# Recognition of the toxin YoeB by an antibody Fv

The target was the toxin YoeB from Candidatus Daviesbacteria, possibly a single domain of it: MNLDPLRPKTVKYLQNHNLTTKFEKQVELLLRDFRHPGLHNELLEPKEFGVRSFRINRSYRALFIYDQDMDTIRIVKITKHYQ

The starting antibody Fv, numbered sequentially along each chain: VH: QVQLQQSGPGLVKPSGTLSLTCAVSGASISSGYHWSWVRQSPGRGLEWIGGINHTGRTKYSPSLKSRVTMSVDQPKNQFSLHLTSVTAADTAVYYCARLQEVDRYWGQGTLVTVSS VL: DIQLTQSPSSLSVSVGDRVTITCRASQAILDNLAWYQQKPGKAPKLLLYAADSLQSGVPSRFSGSGSGTDFTLTISSLQPEDFATYYCQHDFSPYFFGGGTKVEIK

Structure prediction before any mutation:
Amino acid sequence: MNLDPLRPKTVKYLQNHNLTTKFEKQVELLLRDFRHPGLHNELLEPKEFGVRSFRINRSYRALFIYDQDMDTIRIVKITKHYQ
Amino acid sequence: QVQLQQSGPGLVKPSGTLSLTCAVSGASISSGYHWSWVRQSPGRGLEWIGGINHTGRTKYSPSLKSRVTMSVDQPKNQFSLHLTSVTAADTAVYYCARLQEVDRYWGQGTLVTVSS
Amino acid sequence: DIQLTQSPSSLSVSVGDRVTITCRASQAILDNLAWYQQKPGKAPKLLLYAADSLQSGVPSRFSGSGSGTDFTLTISSLQPEDFATYYCQHDFSPYFFGGGTKVEIK
């Protein structure tokens, strides 16, 4: 399982909110153990769209897609909890 | 800078195999990006054919899946397309491309004609 | 698979016109949409990525908007070099293209 390269706007967002280190740790965990409880990995509604989220910290989550054919994760957005 | 250089024959006989190669320079094919083939028939739109990553995993357009294979050669920093059982409907300009992220790259295009 | 529907399929316009092209996705794709310009005999050229982010070297008369399913490309004042075919493309899952919009001289 591999991570697709981050978009520059995602990198900048992580840096501006001091999330880079914690995000990297959570991605390492996701790639090693997709269902690890510490991720709070959730399939978002509508479920047919295949968008998942994992927890970065108490306030922030990463939204992502898992492509089974490519065995890859793509980060599509970083968001505050409840946004 | 990153360049995608295409090679392969521009003429293929009906029922034969279309084979194209894309050489990547200025970036590693192992960078985690997906590498794609796209085609455009005369007077028609762009059609995504399929993609491959550096581990050799592939995803193909459903309409072409039965006739398409792609491969990656990491040491040569190249990826390739094979389309079997070609007909006149497969006559098109073929592009290799990297279609994700900010920095998107296209090969120069290869007109492949399927003709007796 | 996520379908992209572009409209209109063609436009007949004059230099200086404001041009708006739309792209609708069959499911929400957040901001994962790019716009390309293609001139005859050339590979497509990226104009915008992430729905509204302008690619380096692209004139500021090009702009994009939208998120979710409905996206637009706008040319604020059409220039002679802008007569071309425009494609939307999503990179949410498989990389599919819209059917294209040909912008031609009136």

The site comprised the target's N-terminal segment from N2 to K9, a hydrophobic patch of F49, V51, I65 and V76, and an acidic turn from D67 to D71, followed by T72 and R74. The heavy chain met the turn and target D4 and P5, while the light chain covered the patch and paired with target R7, K9 and R74.

All structures and binding changes were computed, not measured in the laboratory. Each variant was compared with the best design so far, called the template.

## Heavy R57D/K59N

The heavy R57D/K59N variant had lower predicted affinity than the starting design. R57 had hydrogen-bonded to the backbone of target Q68 and D69, and K59 had formed salt bridges with target D67 and D69. Their replacements kept only packing contacts. Removing positive charge and adding a carboxylate beside the acidic turn probably explained the loss, which a new salt bridge from light D52 to target K9 did not offset.

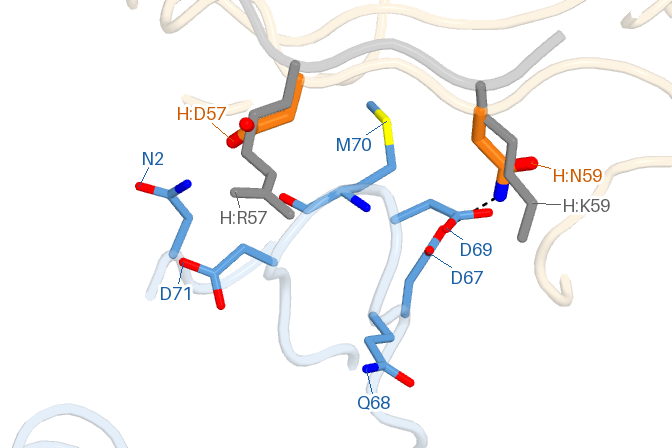
Heavy R57D/K59N near target D67 to D71, with old side chains gray, new ones orange and target residues blue. Here and below, any dashes link polar atoms that lie close in one sampled model; the text counts only contacts that most of the models share.

## Heavy R57K

With heavy R57K, predicted binding was essentially unchanged. Lysine gave up the hydrogen bonds to the backbone of target Q68 and D69 but still lay against M70. Those bonds therefore seemed dispensable, at least while positive charge remained.

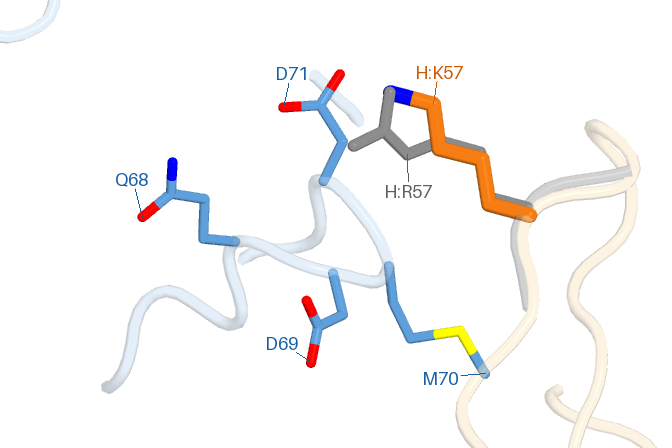
Heavy R57K beside target Q68, D69, M70 and D71.

## Light N32F

Light N32F improved predicted binding and became the new template. Asparagine had only grazed target R7, R74 and V76, whereas phenylalanine rested against R7, I65 and R74. The ring probably filled an underused space, where it could meet both a hydrophobic residue and the long arginine side chains. Elsewhere, heavy H34 switched its hydrogen bond from target D4 to T72, and heavy E101 lost its packing against R7.

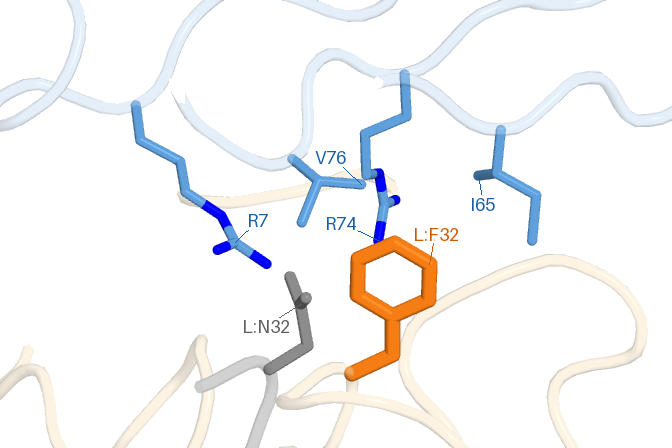
Light N32F with target R7, I65, R74 and V76.

## Heavy G51R

Predicted affinity was lower for heavy G51R. Where glycine had scarcely reached target M70, arginine packed against it and formed a salt bridge with D67. However, it also came close to the like charge of target R74, while heavy K59 lost its own bridge to D67 and heavy H34 its hydrogen bond to T72. The larger residue apparently displaced existing interactions.

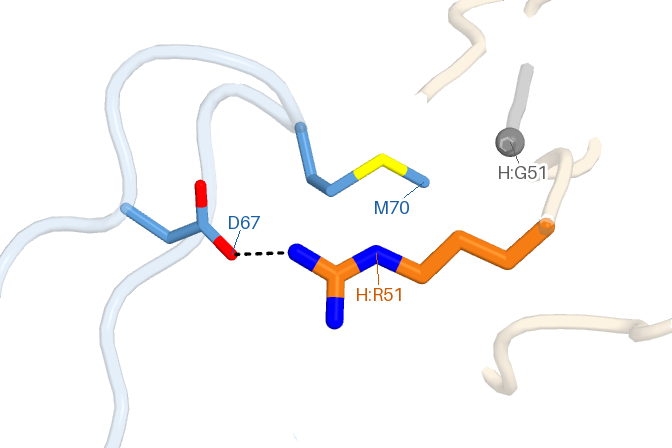
Heavy G51R near target D67 and M70.

## Light D91N

Light D91N made no appreciable difference to predicted binding. The residue hydrogen-bonded to target R74 through its backbone, which asparagine did equally well, suggesting that the negative charge was not essential. Light F92 gained a backbone bond to R74, while heavy H34 lost contact with target T72.

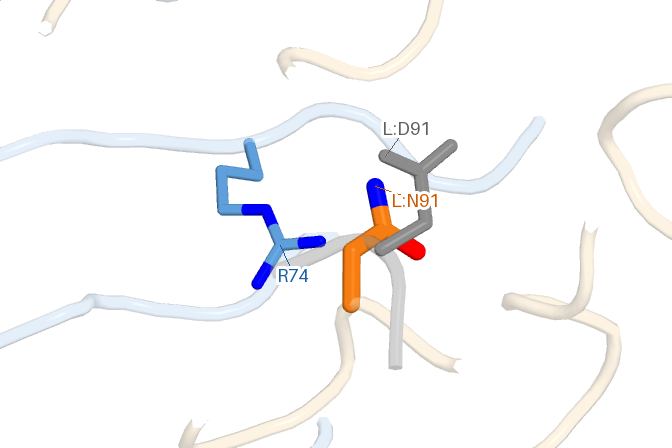
Light D91N beside target R74.

## Light F92Y/S93K

The paired changes light F92Y/S93K left predicted affinity about level. Phenylalanine had lain against target I65, D67 and R74. Tyrosine kept the I65 contact and added hydrogen bonds to the backbone of target F49 and, through its own backbone, to R74. Lysine lost the serine's hydrogen bond to target D67 and found no stable partner. Gains and losses may have cancelled.

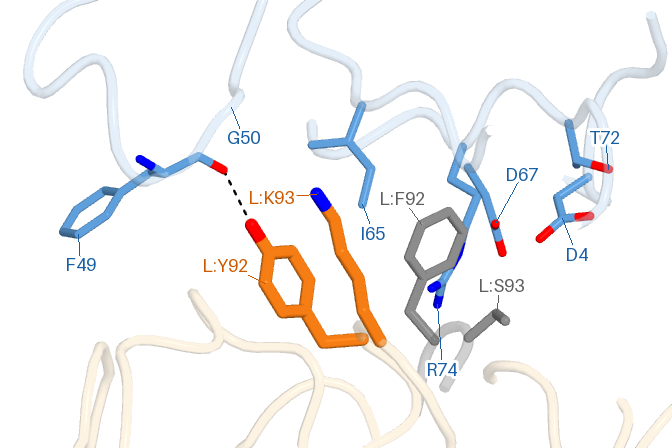
Light F92Y/S93K near target F49, I65, D67 and R74.

## Light A50I

Predicted binding was reduced by light A50I. Alanine and isoleucine alike packed against target R7, so the contacts offered no clear explanation. The branched side chain may have been too bulky for the space.

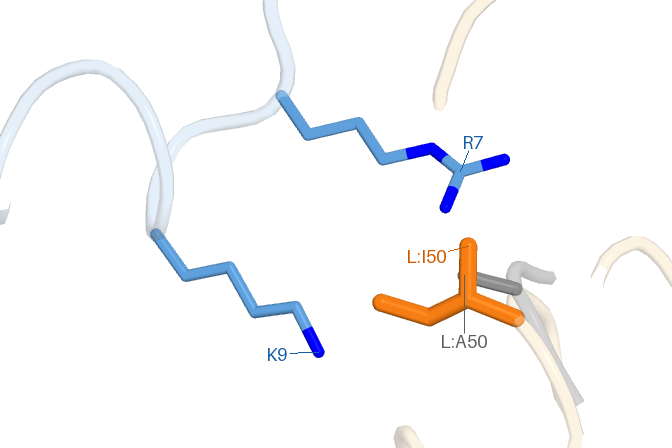
Light A50I beside target R7 and K9.

## Light F92Q

Light F92Q gave much the same predicted affinity as the template. Glutamine only brushed target I65 and R74, where the ring had packed. Light D52 gained a salt bridge with target K9, and heavy H34 lost its bond to T72. Position 92 appeared not to require an aromatic residue.

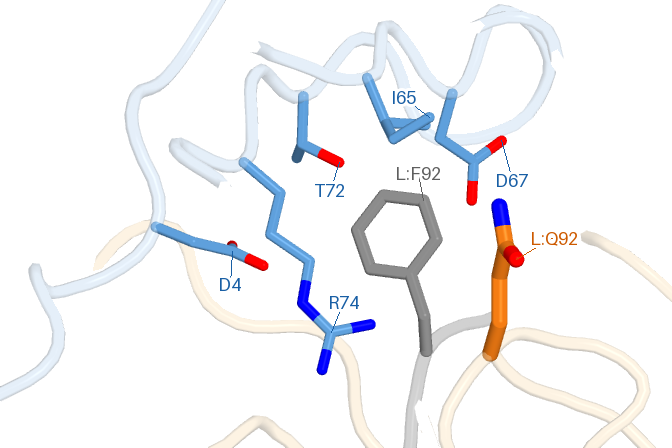
Light F92Q near target I65, D67 and R74.

## Heavy H34W

The heavy H34W variant showed reduced predicted binding. Histidine had packed against target M70 and T72 and hydrogen-bonded to T72. Tryptophan retained only M70, and heavy N53 lost its bond to that residue's backbone. Since other variants had lost the T72 bond without penalty, the likelier cause was the larger ring disturbing the fit around the turn.

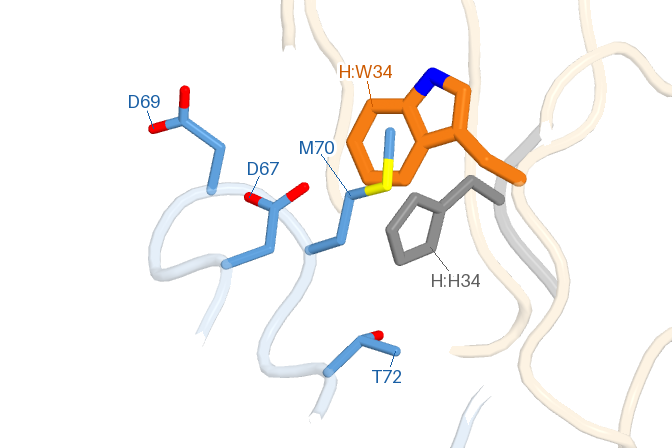
Heavy H34W near target D67, D69, M70 and T72.

## Heavy G32N

Heavy G32N was neutral for predicted binding. Glycine had been in marginal contact with target N2, and asparagine merely skimmed N2, L3 and P5, as expected for a position at the rim of the interface.

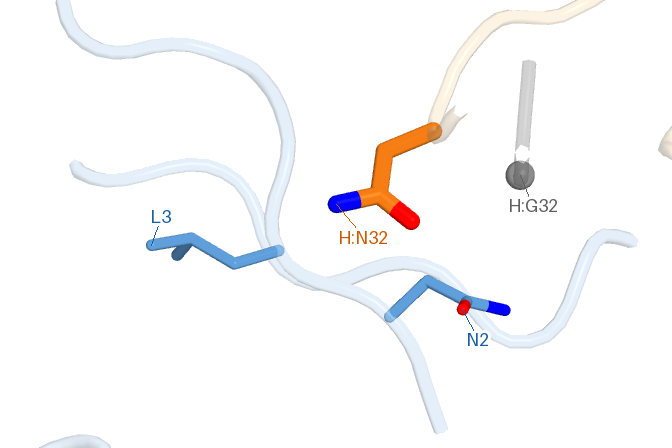
Heavy G32N beside target N2 and L3.

## Heavy G51I with light D31W

Combining heavy G51I with light D31W lowered predicted affinity. Isoleucine added packing against target M70. Tryptophan replaced the aspartate's salt bridge to target R7 with packing against R7 and V76, and light F32 lost its contact with R7. The lost charge pair, the disturbed ring or bulk at heavy 51 could each have been responsible.

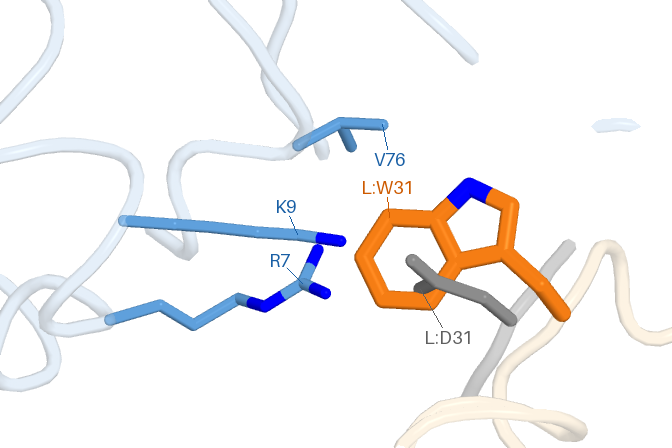
Light D31W with target R7, K9 and V76.

## Heavy K59R

Predicted binding held steady with heavy K59R. Arginine kept the salt bridge and packing with target D69, but lost the lysine's bridge to D67 and contact with M70. Either basic residue seemed adequate opposite the acidic turn.

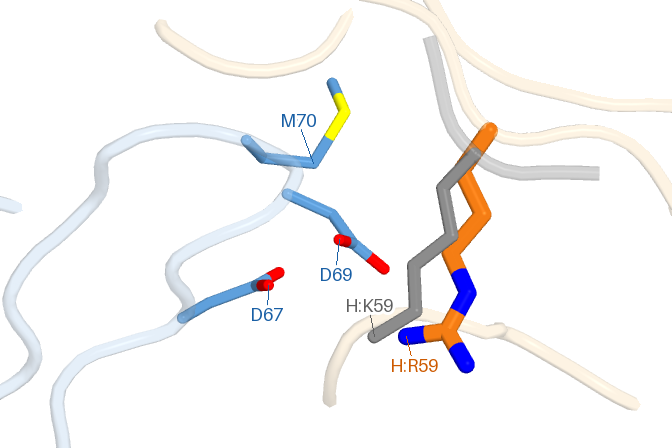
Heavy K59R near target D67, D69 and M70.

## Heavy G32D

For heavy G32D, predicted affinity was again unchanged. Aspartate packed against target N2, which glycine had hardly reached. As with asparagine, extra contact near the target's N terminus appeared to count for little.

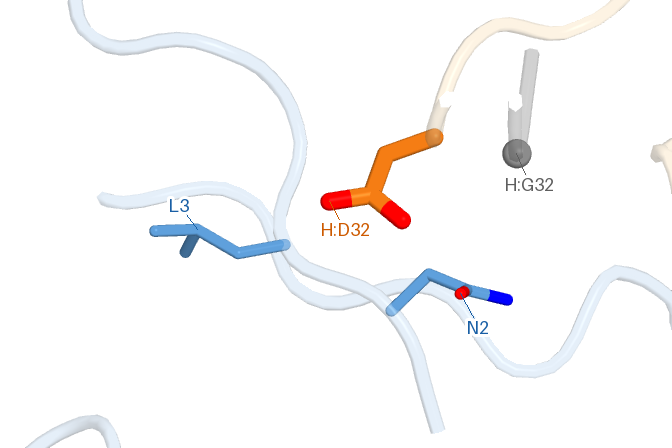
Heavy G32D beside target N2 and L3.

## Light A50K

Light A50K led to lower predicted affinity. Lysine packed against target R7, as alanine had, but placed a positive charge next to it. Repulsion may have contributed, although the loss with uncharged isoleucine pointed to size as a shared cause.

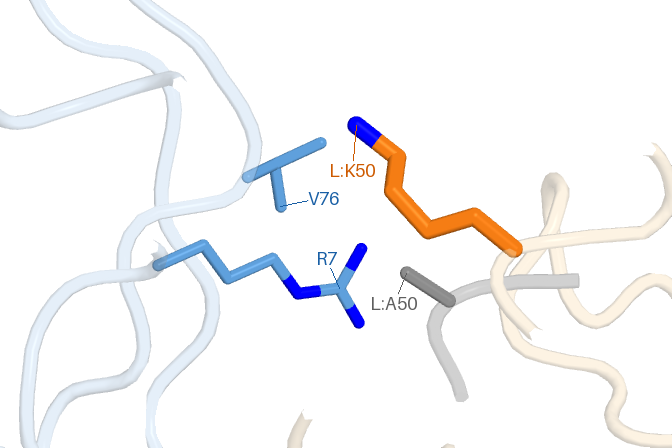
Light A50K near target R7 and V76.

## Heavy T58H/E101P

Predicted affinity was higher with heavy T58H/E101P, and the changes were kept. Histidine, like threonine, made only glancing contact with target D69 and M70. Proline gave up the salt bridge that E101 made with target R74 in the template and packed against P5 instead. Elsewhere, heavy R57 gained contact with target M70, light L30 with I65 and light F92 with T72. Proline may have stiffened CDR-H3 and improved the overall fit, but neither change was tested alone.

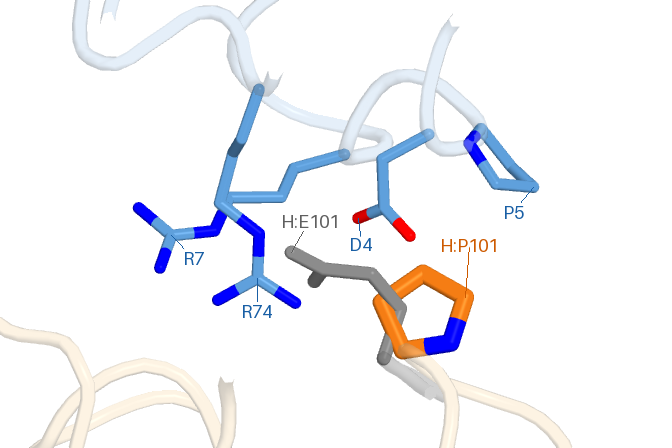
Heavy E101P with target D4, P5, R7 and R74.

## The resulting design

The best design overall carried light N32F and heavy T58H/E101P: VH: QVQLQQSGPGLVKPSGTLSLTCAVSGASISSGYHWSWVRQSPGRGLEWIGGINHTGRHKYSPSLKSRVTMSVDQPKNQFSLHLTSVTAADTAVYYCARLQPVDRYWGQGTLVTVSS VL: DIQLTQSPSSLSVSVGDRVTITCRASQAILDFLAWYQQKPGKAPKLLLYAADSLQSGVPSRFSGSGSGTDFTLTISSLQPEDFATYYCQHDFSPYFFGGGTKVEIK

Its predicted binding was greatly improved over the start, although the modelled interface was only moderately confident.

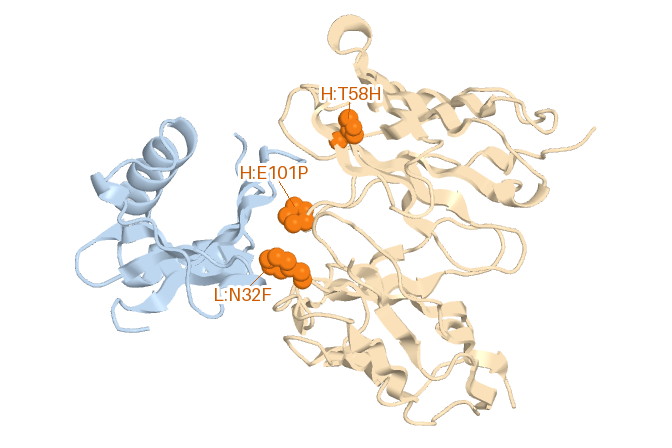
The final complex, with the target pale blue, the binder pale orange and side chains that differ from the start shown as orange spheres.

## What the predictions favored

Most clearly, the predictions favored an aromatic ring at light 32, set among target R7, I65, R74 and V76. Around it, light A28 and L30 covered the hydrophobic patch, and light D31 paired with target R7 and K9. On the heavy side, they favored basic residues at 57 and 59 facing the acidic turn, with lysine or arginine serving at either, and histidine over tryptophan at 34. Heavy P101 against target P5 was favored in combination with H58. Heavy 32 and light 91 and 92 tolerated the substitutions tried.

The predictions disfavored stripping positive charge from the residues facing the turn, and bringing new positive charge close to target R7 or R74. They also argued for keeping light 50 and probably heavy 51 small, since larger residues there lowered predicted affinity even when contacts were kept or added.